Mutating a nanobody against a DUF2007 domain-containing protein

The target is a DUF2007 domain-containing protein from Bacteroidota: MTLEPDLTKIFTGRDVLVHILKDELETVGIGAMIRDDFYSGALAGFGGTPNIVDLFVLTEDHSKAEEIVNDFIERNLE

The starting nanobody, numbered sequentially rather than by an antibody scheme: QVQLVESGGSLVQPGGSLRLSCAASGRISSSASLGWFRQAPGKEREFVAAIKLSGGSTNYADSAKGRFTLSRDNTKNTVYLQMNSLKPDDTAVYYCAAIYDLKIGGSTEFIIYWGQGTQVTVSS

Structure prediction before any mutation:
């Protein structure tokens, strides 16, 4: 019984990056949602980066979304 | 498609020790870092320690220095957090994390994948 969408978090990152990946996912028909989850200051070991957010997708889209995100990561490593 | 499985969380007395393990499976790049974050009830998730898989350099939060030691089993993609001299303030869910550094349009970015967490409770 699903009164609300069943969502899963796929990754956490800076809001600029998360928006880029949200746009890529939506281009292929995967709905994505951004949520601000209390990370500010907690990531000080990574240079004090502001605006850390989570990206969520429908649980049913998780596997396909992960493939797209992993391909994006591989293209942009280093 | 990295999978992270934490273990070793327990109830311990103040001054005690505990060793957490994180096994990483699936695809993981040698340019990633593996490490630990923690989140106490009602608080923000905070960095504890990480080790870069290429080169092995480690980084510790100030709250962990001198008490916690991060080590890695290079043959298994497993990292361990040895926690000594535990205090009630160390009570939290401890999350293993895979951290990828990216370069996008000249900017440095990161992506963090999380494990499901293991509870550490320090109480008398």
């Amino acid at each position: 019984m699903t009164l609300e969408p069943d969502l899963t978090k796929i990754f956490t990152g800076r809001d600029v990056l998360v928006h880029i990946l949200k746009d890529e996912l939506e281009t292929v028909g995967i709905g994505a949602m951004i949520r601000d989850d209390f990370y500010s200051g907690a990531l000080a070991g990574f240079g004090g980066t502001p605006n850390i957010v989570d990206l969520f997708v429908l649980t049913e889209d998780h596997s396909k979304a992960e493939e797209i995100v992993n391909d994006f990561i591989e293209r942009n490593l280093e | 498609q990295v999978q992270l499985v934490e273990s070793g969380g327990s109830l311990v007395q103040p001054g005690g020790s505990l060793r957490l393990s994180c096994a990483a499976s699936g695809r993981i790049s040698s340019s990633a870092s593996l490490g630990w974050f923690r989140q106490a009830p009602g608080k923000e998730r905070e960095f504890v320690a990480a080790i870069k898989l290429s080169g092995g350099s480690t980084n510790y939060a100030d709250s962990a220095k001198g008490r916690f030691t991060l080590s890695r089993d290079n043959t298994k993609n497993t990292v361990y957090l040895q926690m000594n001299s535990l205090k009630p303030d160390d009570t939290a869910v401890y999350y293993c994390a895979a951290i990828y550094d990216l370069k996008i349009g000249g900017s440095t970015e990161f992506i963090i994948y999380w494990g499901q967490g293991t509870q550490v409770t320090v109480s008398s």

All structures and binding effects here are computed predictions, untested by experiment.

Suppose we claim that L102→I, K103→L and I111→N, in the binder's CDR3 loop, impair recognition. True? True, predicted recognition is severely impaired. Originally, L102 rests on target I73, N76 and L77, K103 shares a backbone hydrogen bond with target N76, and I111 lies against target F11, L17 and I73. Polar asparagine may suit that greasy patch poorly, but the mutant has no reliable placement to inspect.

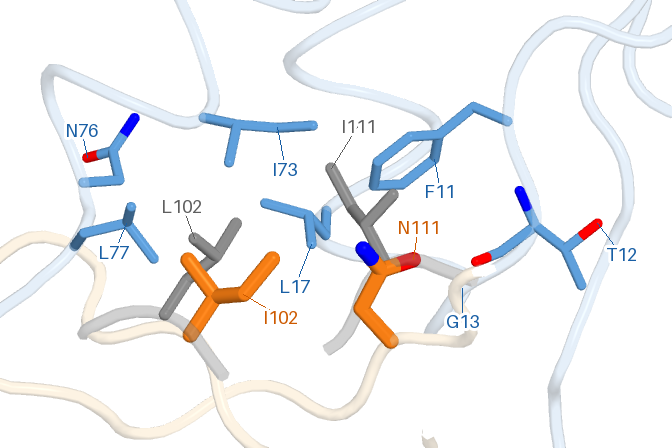
Binder I111→N and L102→I near target F11, L17, I73 and L77, with old side chains gray, new ones orange and target residues blue. In every panel, a dashed line is a polar contact in that particular model; the description keeps to bonds found in a majority of the models.

If the starting design acquires S31→G in CDR1 and Y100→Q in CDR3, which way does binding move? Steeply downward, the prediction says. S31 only grazes target L77, whereas Y100 leans on I73 in a target helix. Losing that ring may explain why no convincing complex emerges, though glycine could also loosen CDR1.

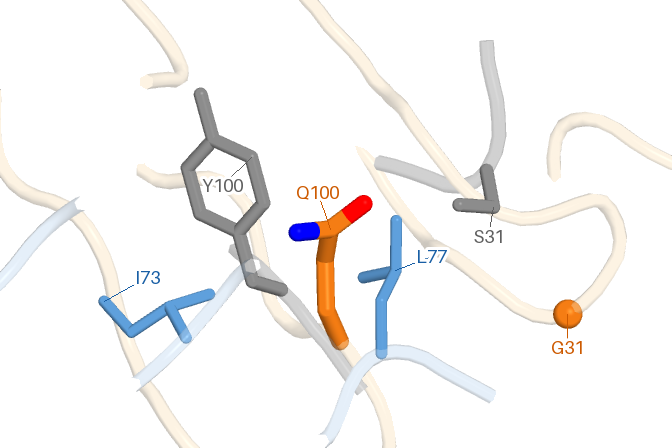
Binder Y100→Q and S31→G near target I73 and L77.

Does F110→Y in CDR3 make the association less stable? No, modelled stability is about the same, and the starting design stays. Phenylalanine nestles against target R14, L43, T49 and I52, while the more polar tyrosine only brushes the surface. Binder R27 also loses its salt bridge to target E74. A new contact between binder L102 and target F72 may compensate.

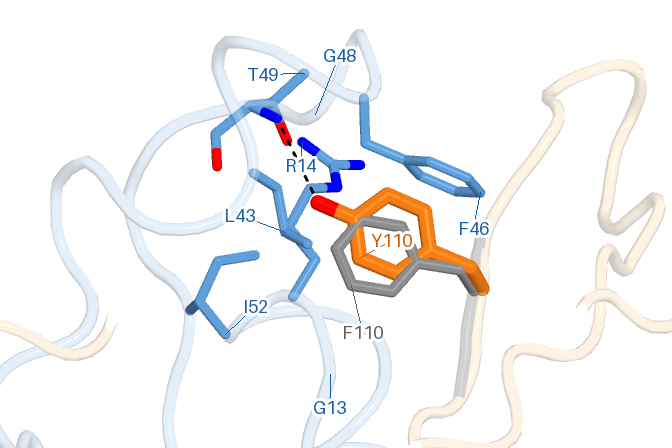
Binder F110→Y near target R14, L43, T49 and I52.

Would the CDR3 mutant L102→I outcompete the running best? Yes, it is predicted to, and I102 is carried forward. Leucine sits against target I73, N76 and L77, yet isoleucine merely skims I73 and L77. The benefit may be indirect, with earlier branching reshaping the loop: binder I104 now meets target L17, and binder V2 gains a backbone hydrogen bond to target N70.

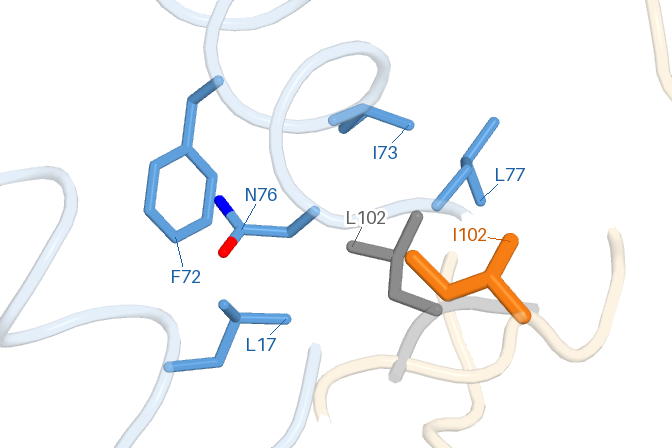
Binder L102→I near target I73, N76 and L77.

Is I112→V in CDR3 an upgrade? No, a large predicted downgrade. I112 pairs its backbone with T12 on a target strand and presses against target T12 and L43. Valine, one carbon smaller, leaves the binding geometry uncertain, which suggests that a snug side chain supports the backbone pairing.

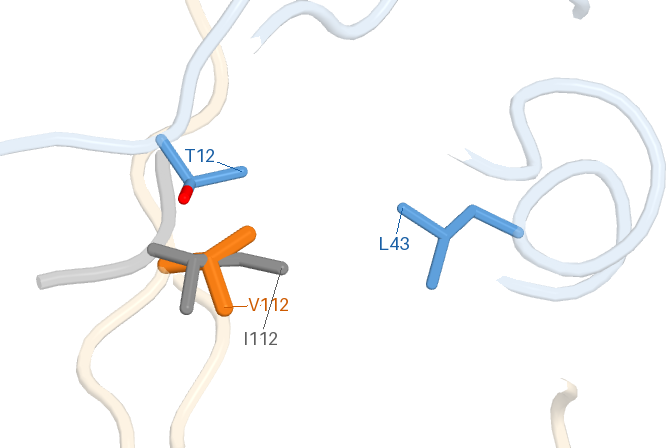
Binder I112→V near target T12 and L43.

With E109→Q and F110→N in CDR3, would the binder lose grip? Yes, its modelled grip loosens greatly, and it finds no settled position. E109 forms a salt bridge with target R14, and in the running best F110 lies against target F46. Glutamine removes the charge and asparagine the ring, and either loss could matter.

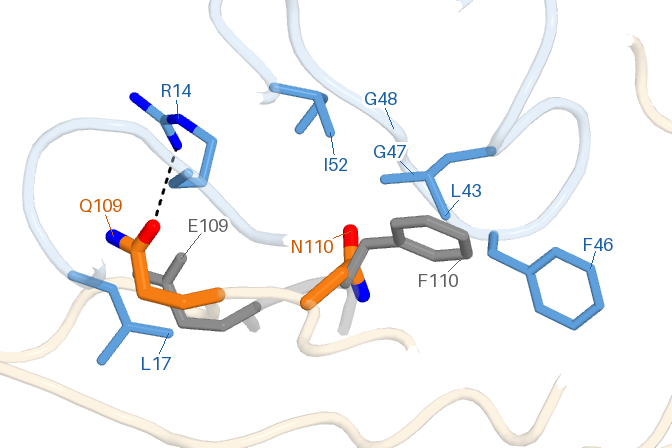
Binder E109→Q and F110→N near target R14, L17 and F46.

Someone says that S33→G in CDR1, with K103→I and I111→V in CDR3, impairs recognition. True? True, computed recognition is impaired. Position 33 grazes target F46 either way, and position 103 goes from a light touch to packing and backbone bonding with target E78. However, V111 keeps target F11 while losing I73, so valine may be too short to span the patch.

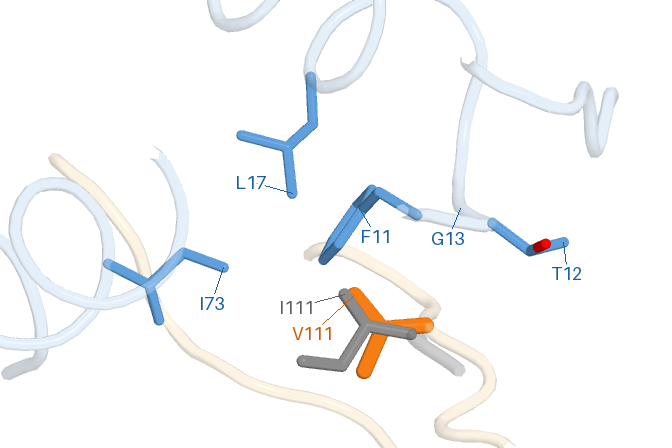
Binder I111→V near target F11, L17 and I73.

Imagine the running best acquiring S33→G and I111→N. Where does binding go? Far downward, by prediction, with no trustworthy arrangement of the partners. S33 has only faint contact with target F46, but I111 covers target F11 and I73. An amide there would probably shed water without finding replacement hydrogen bonds, although glycine's share remains unknown.

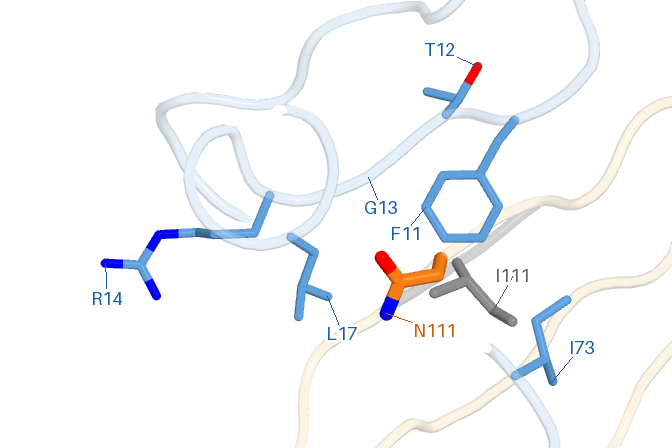
Binder I111→N near target F11, L17 and I73.

Do S33→G and K103→R make the association less stable? Yes, it is computed to be less stable. Where lysine hardly reaches target E78, arginine makes a salt bridge and a backbone hydrogen bond. But the binder shifts, and its framework residue F47 leaves target F46. An attractive new charge pair need not improve the whole interface. Every S33→G mutant so far loses, making glycine a suspect too.

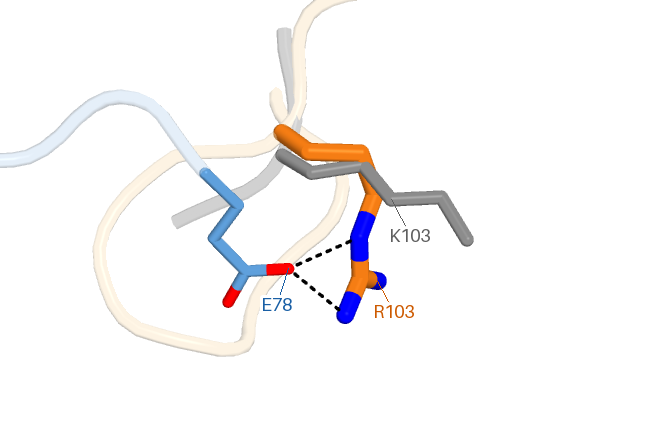
Binder K103→R near target E78.

Would a mutant with I112→L and Y113→N in CDR3 outcompete the running best? No, it is expected to lose badly, and its docking is unresolved. Leucine changes the shape that meets target T12 and L43. Asparagine removes a ring that spans target I10, E66, V69 and N70, from a residue that also hydrogen-bonds to N70. Either change might unseat this stretch.

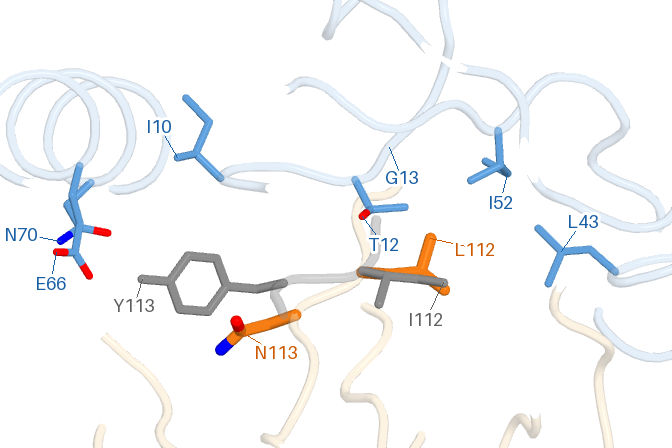
Binder I112→L and Y113→N near target I10, T12, L43 and N70.

Is the CDR3 combination I102→A, K103→N and F110→Y an upgrade? No, a major computed downgrade, without a dependable bound structure. Beforehand, I102 lightly touches target I73 and L77, K103 brushes target N76 and E78, and F110 meets target F46. Since F110→Y alone is roughly neutral in the starting design, suspicion falls on the other mutations, perhaps on alanine's lost bulk.

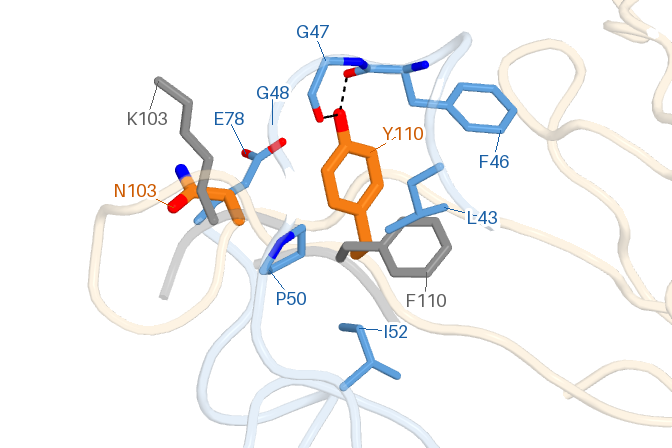
Binder F110→Y and K103→N near target L43, F46 and E78.

If we make I102→T alone, does the binder lose grip? Yes, its predicted grip loosens drastically, leaving no clear binding mode. Threonine branches like isoleucine but is smaller and carries a hydroxyl. Hydrophobic bulk therefore seems important here, although isoleucine's faint contacts with target I73 and L77 hardly explain so large an effect.

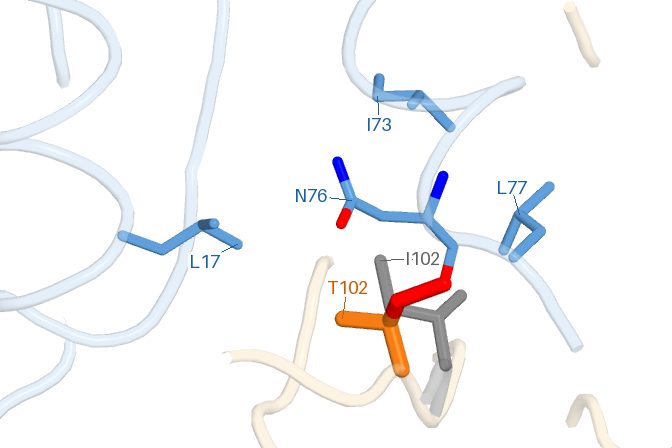
Binder I102→T near target L17, I73 and L77.

Consider the claim that D101→P and I111→L in CDR3 impair recognition. True? Not true; predicted recognition improves, and both join the running best. D101 has no lasting target contact, whereas proline rests on target L77 and E78 and shares a backbone hydrogen bond with E78. Leucine keeps target F11 and I73 and adds L17. A stiffer loop and fuller hydrophobic coverage may both contribute.

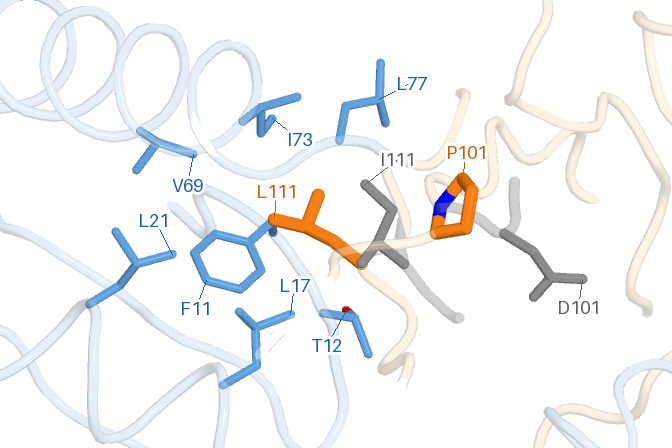
Binder I111→L and D101→P near target F11, L17, I73 and L77.

Give the running best E109→Y and Y113→M in CDR3, and which way does binding move? Sharply downward in the prediction, which cannot place the mutant reliably. Tyrosine cannot replace the salt bridge from E109 to target R14, and flexible methionine may cover target I10, F11 and I73 less well than the ring of Y113.

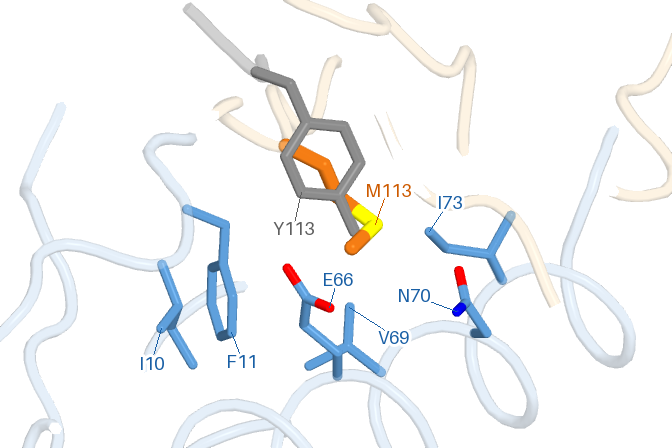
Binder Y113→M near target I10, F11 and I73.

Does L53→W in CDR2, with F110→Y and L111→F in CDR3, make the association less stable? Yes, much less stable as modelled, with no well-defined complex. L53 has no regular target partner, F110 lies on target L43 and F46, and L111 fits against target F11, L17 and I73. Phenylalanine may overcrowd that last patch, though bulky W53 could also interfere.

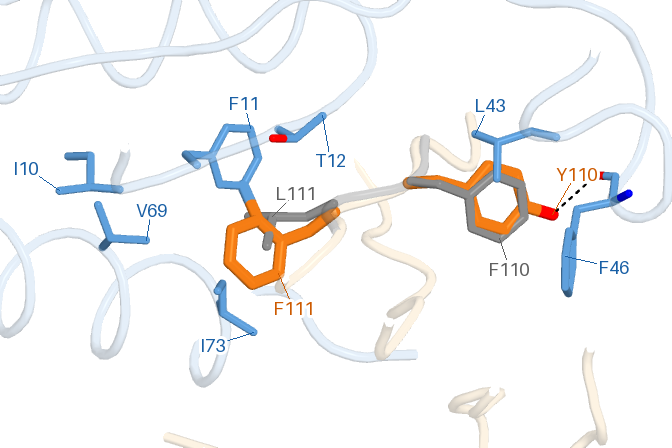
Binder F110→Y and L111→F near target F11, L43, F46 and I73.

Would S31→R and S33→W in CDR1, plus F110→Y in CDR3, outcompete the running best? Yes, this mutant is expected to, and all three are kept. R31 still meets target L77, adds packing against E78, and moves its hydrogen bond from the backbone of E78 to that of L77. W33, like serine before it, contacts target F46, but offers a broad aromatic face. Y110 retains the backbone bond to target R14 and the contacts with L43 and F46, adding G48. No single mutation can take the credit.

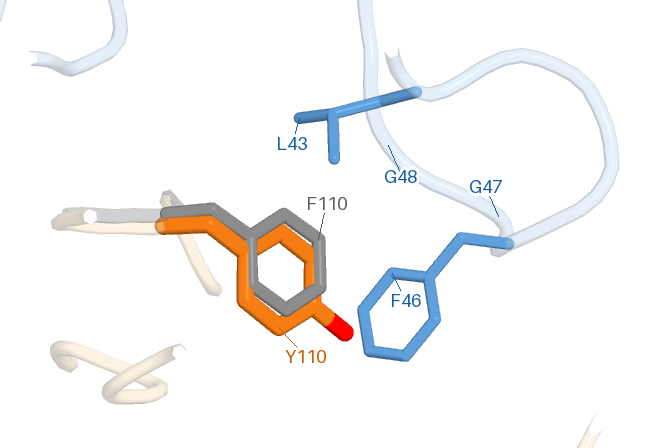
Binder F110→Y near target L43, F46 and G48.

The best design overall carries S31→R, S33→W, D101→P, L102→I, F110→Y and I111→L, and is predicted to bind far better than the starting nanobody: QVQLVESGGSLVQPGGSLRLSCAASGRISSRAWLGWFRQAPGKEREFVAAIKLSGGSTNYADSAKGRFTLSRDNTKNTVYLQMNSLKPDDTAVYYCAAIYPIKIGGSTEYLIYWGQGTQVTVSS

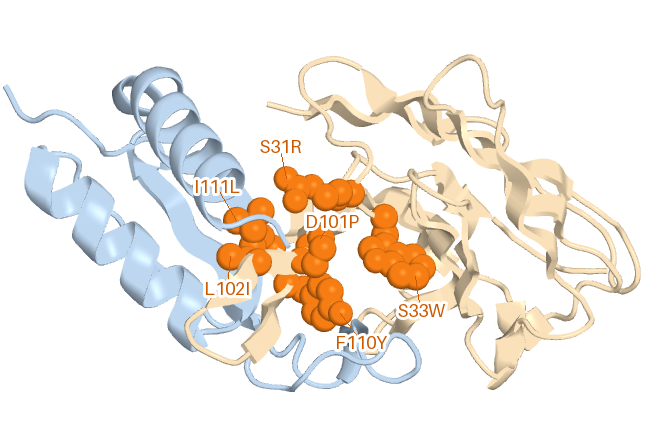
The final complex, with the target pale blue, the binder pale orange and side chains that differ from the start as orange spheres.

So what does this target want? The predictions favor a CDR3 whose backbone pairs with target R14 and T12 through binder positions 110 and 112, with closely fitted hydrophobic side chains nearby. Single mutations support isoleucine at binder 102 and 112. Combined mutations point, less directly, to leucine at 111 and tyrosine at 100 and 113 around target I73, glutamate at 109 opposite target R14, and proline at 101 and arginine at 31 beside the target's tail. The region around target L43 and F46 appears to welcome aromatic rings, supplied by binder W33, F37, F47 and either phenylalanine or tyrosine at 110.

The predictions disfavor threonine at binder 102 and valine at 112. They also disfavor combinations that put glycine at 33, make 111 polar, smaller or aromatic, remove the charge at 109, or strip the rings from 100, 110 or 113.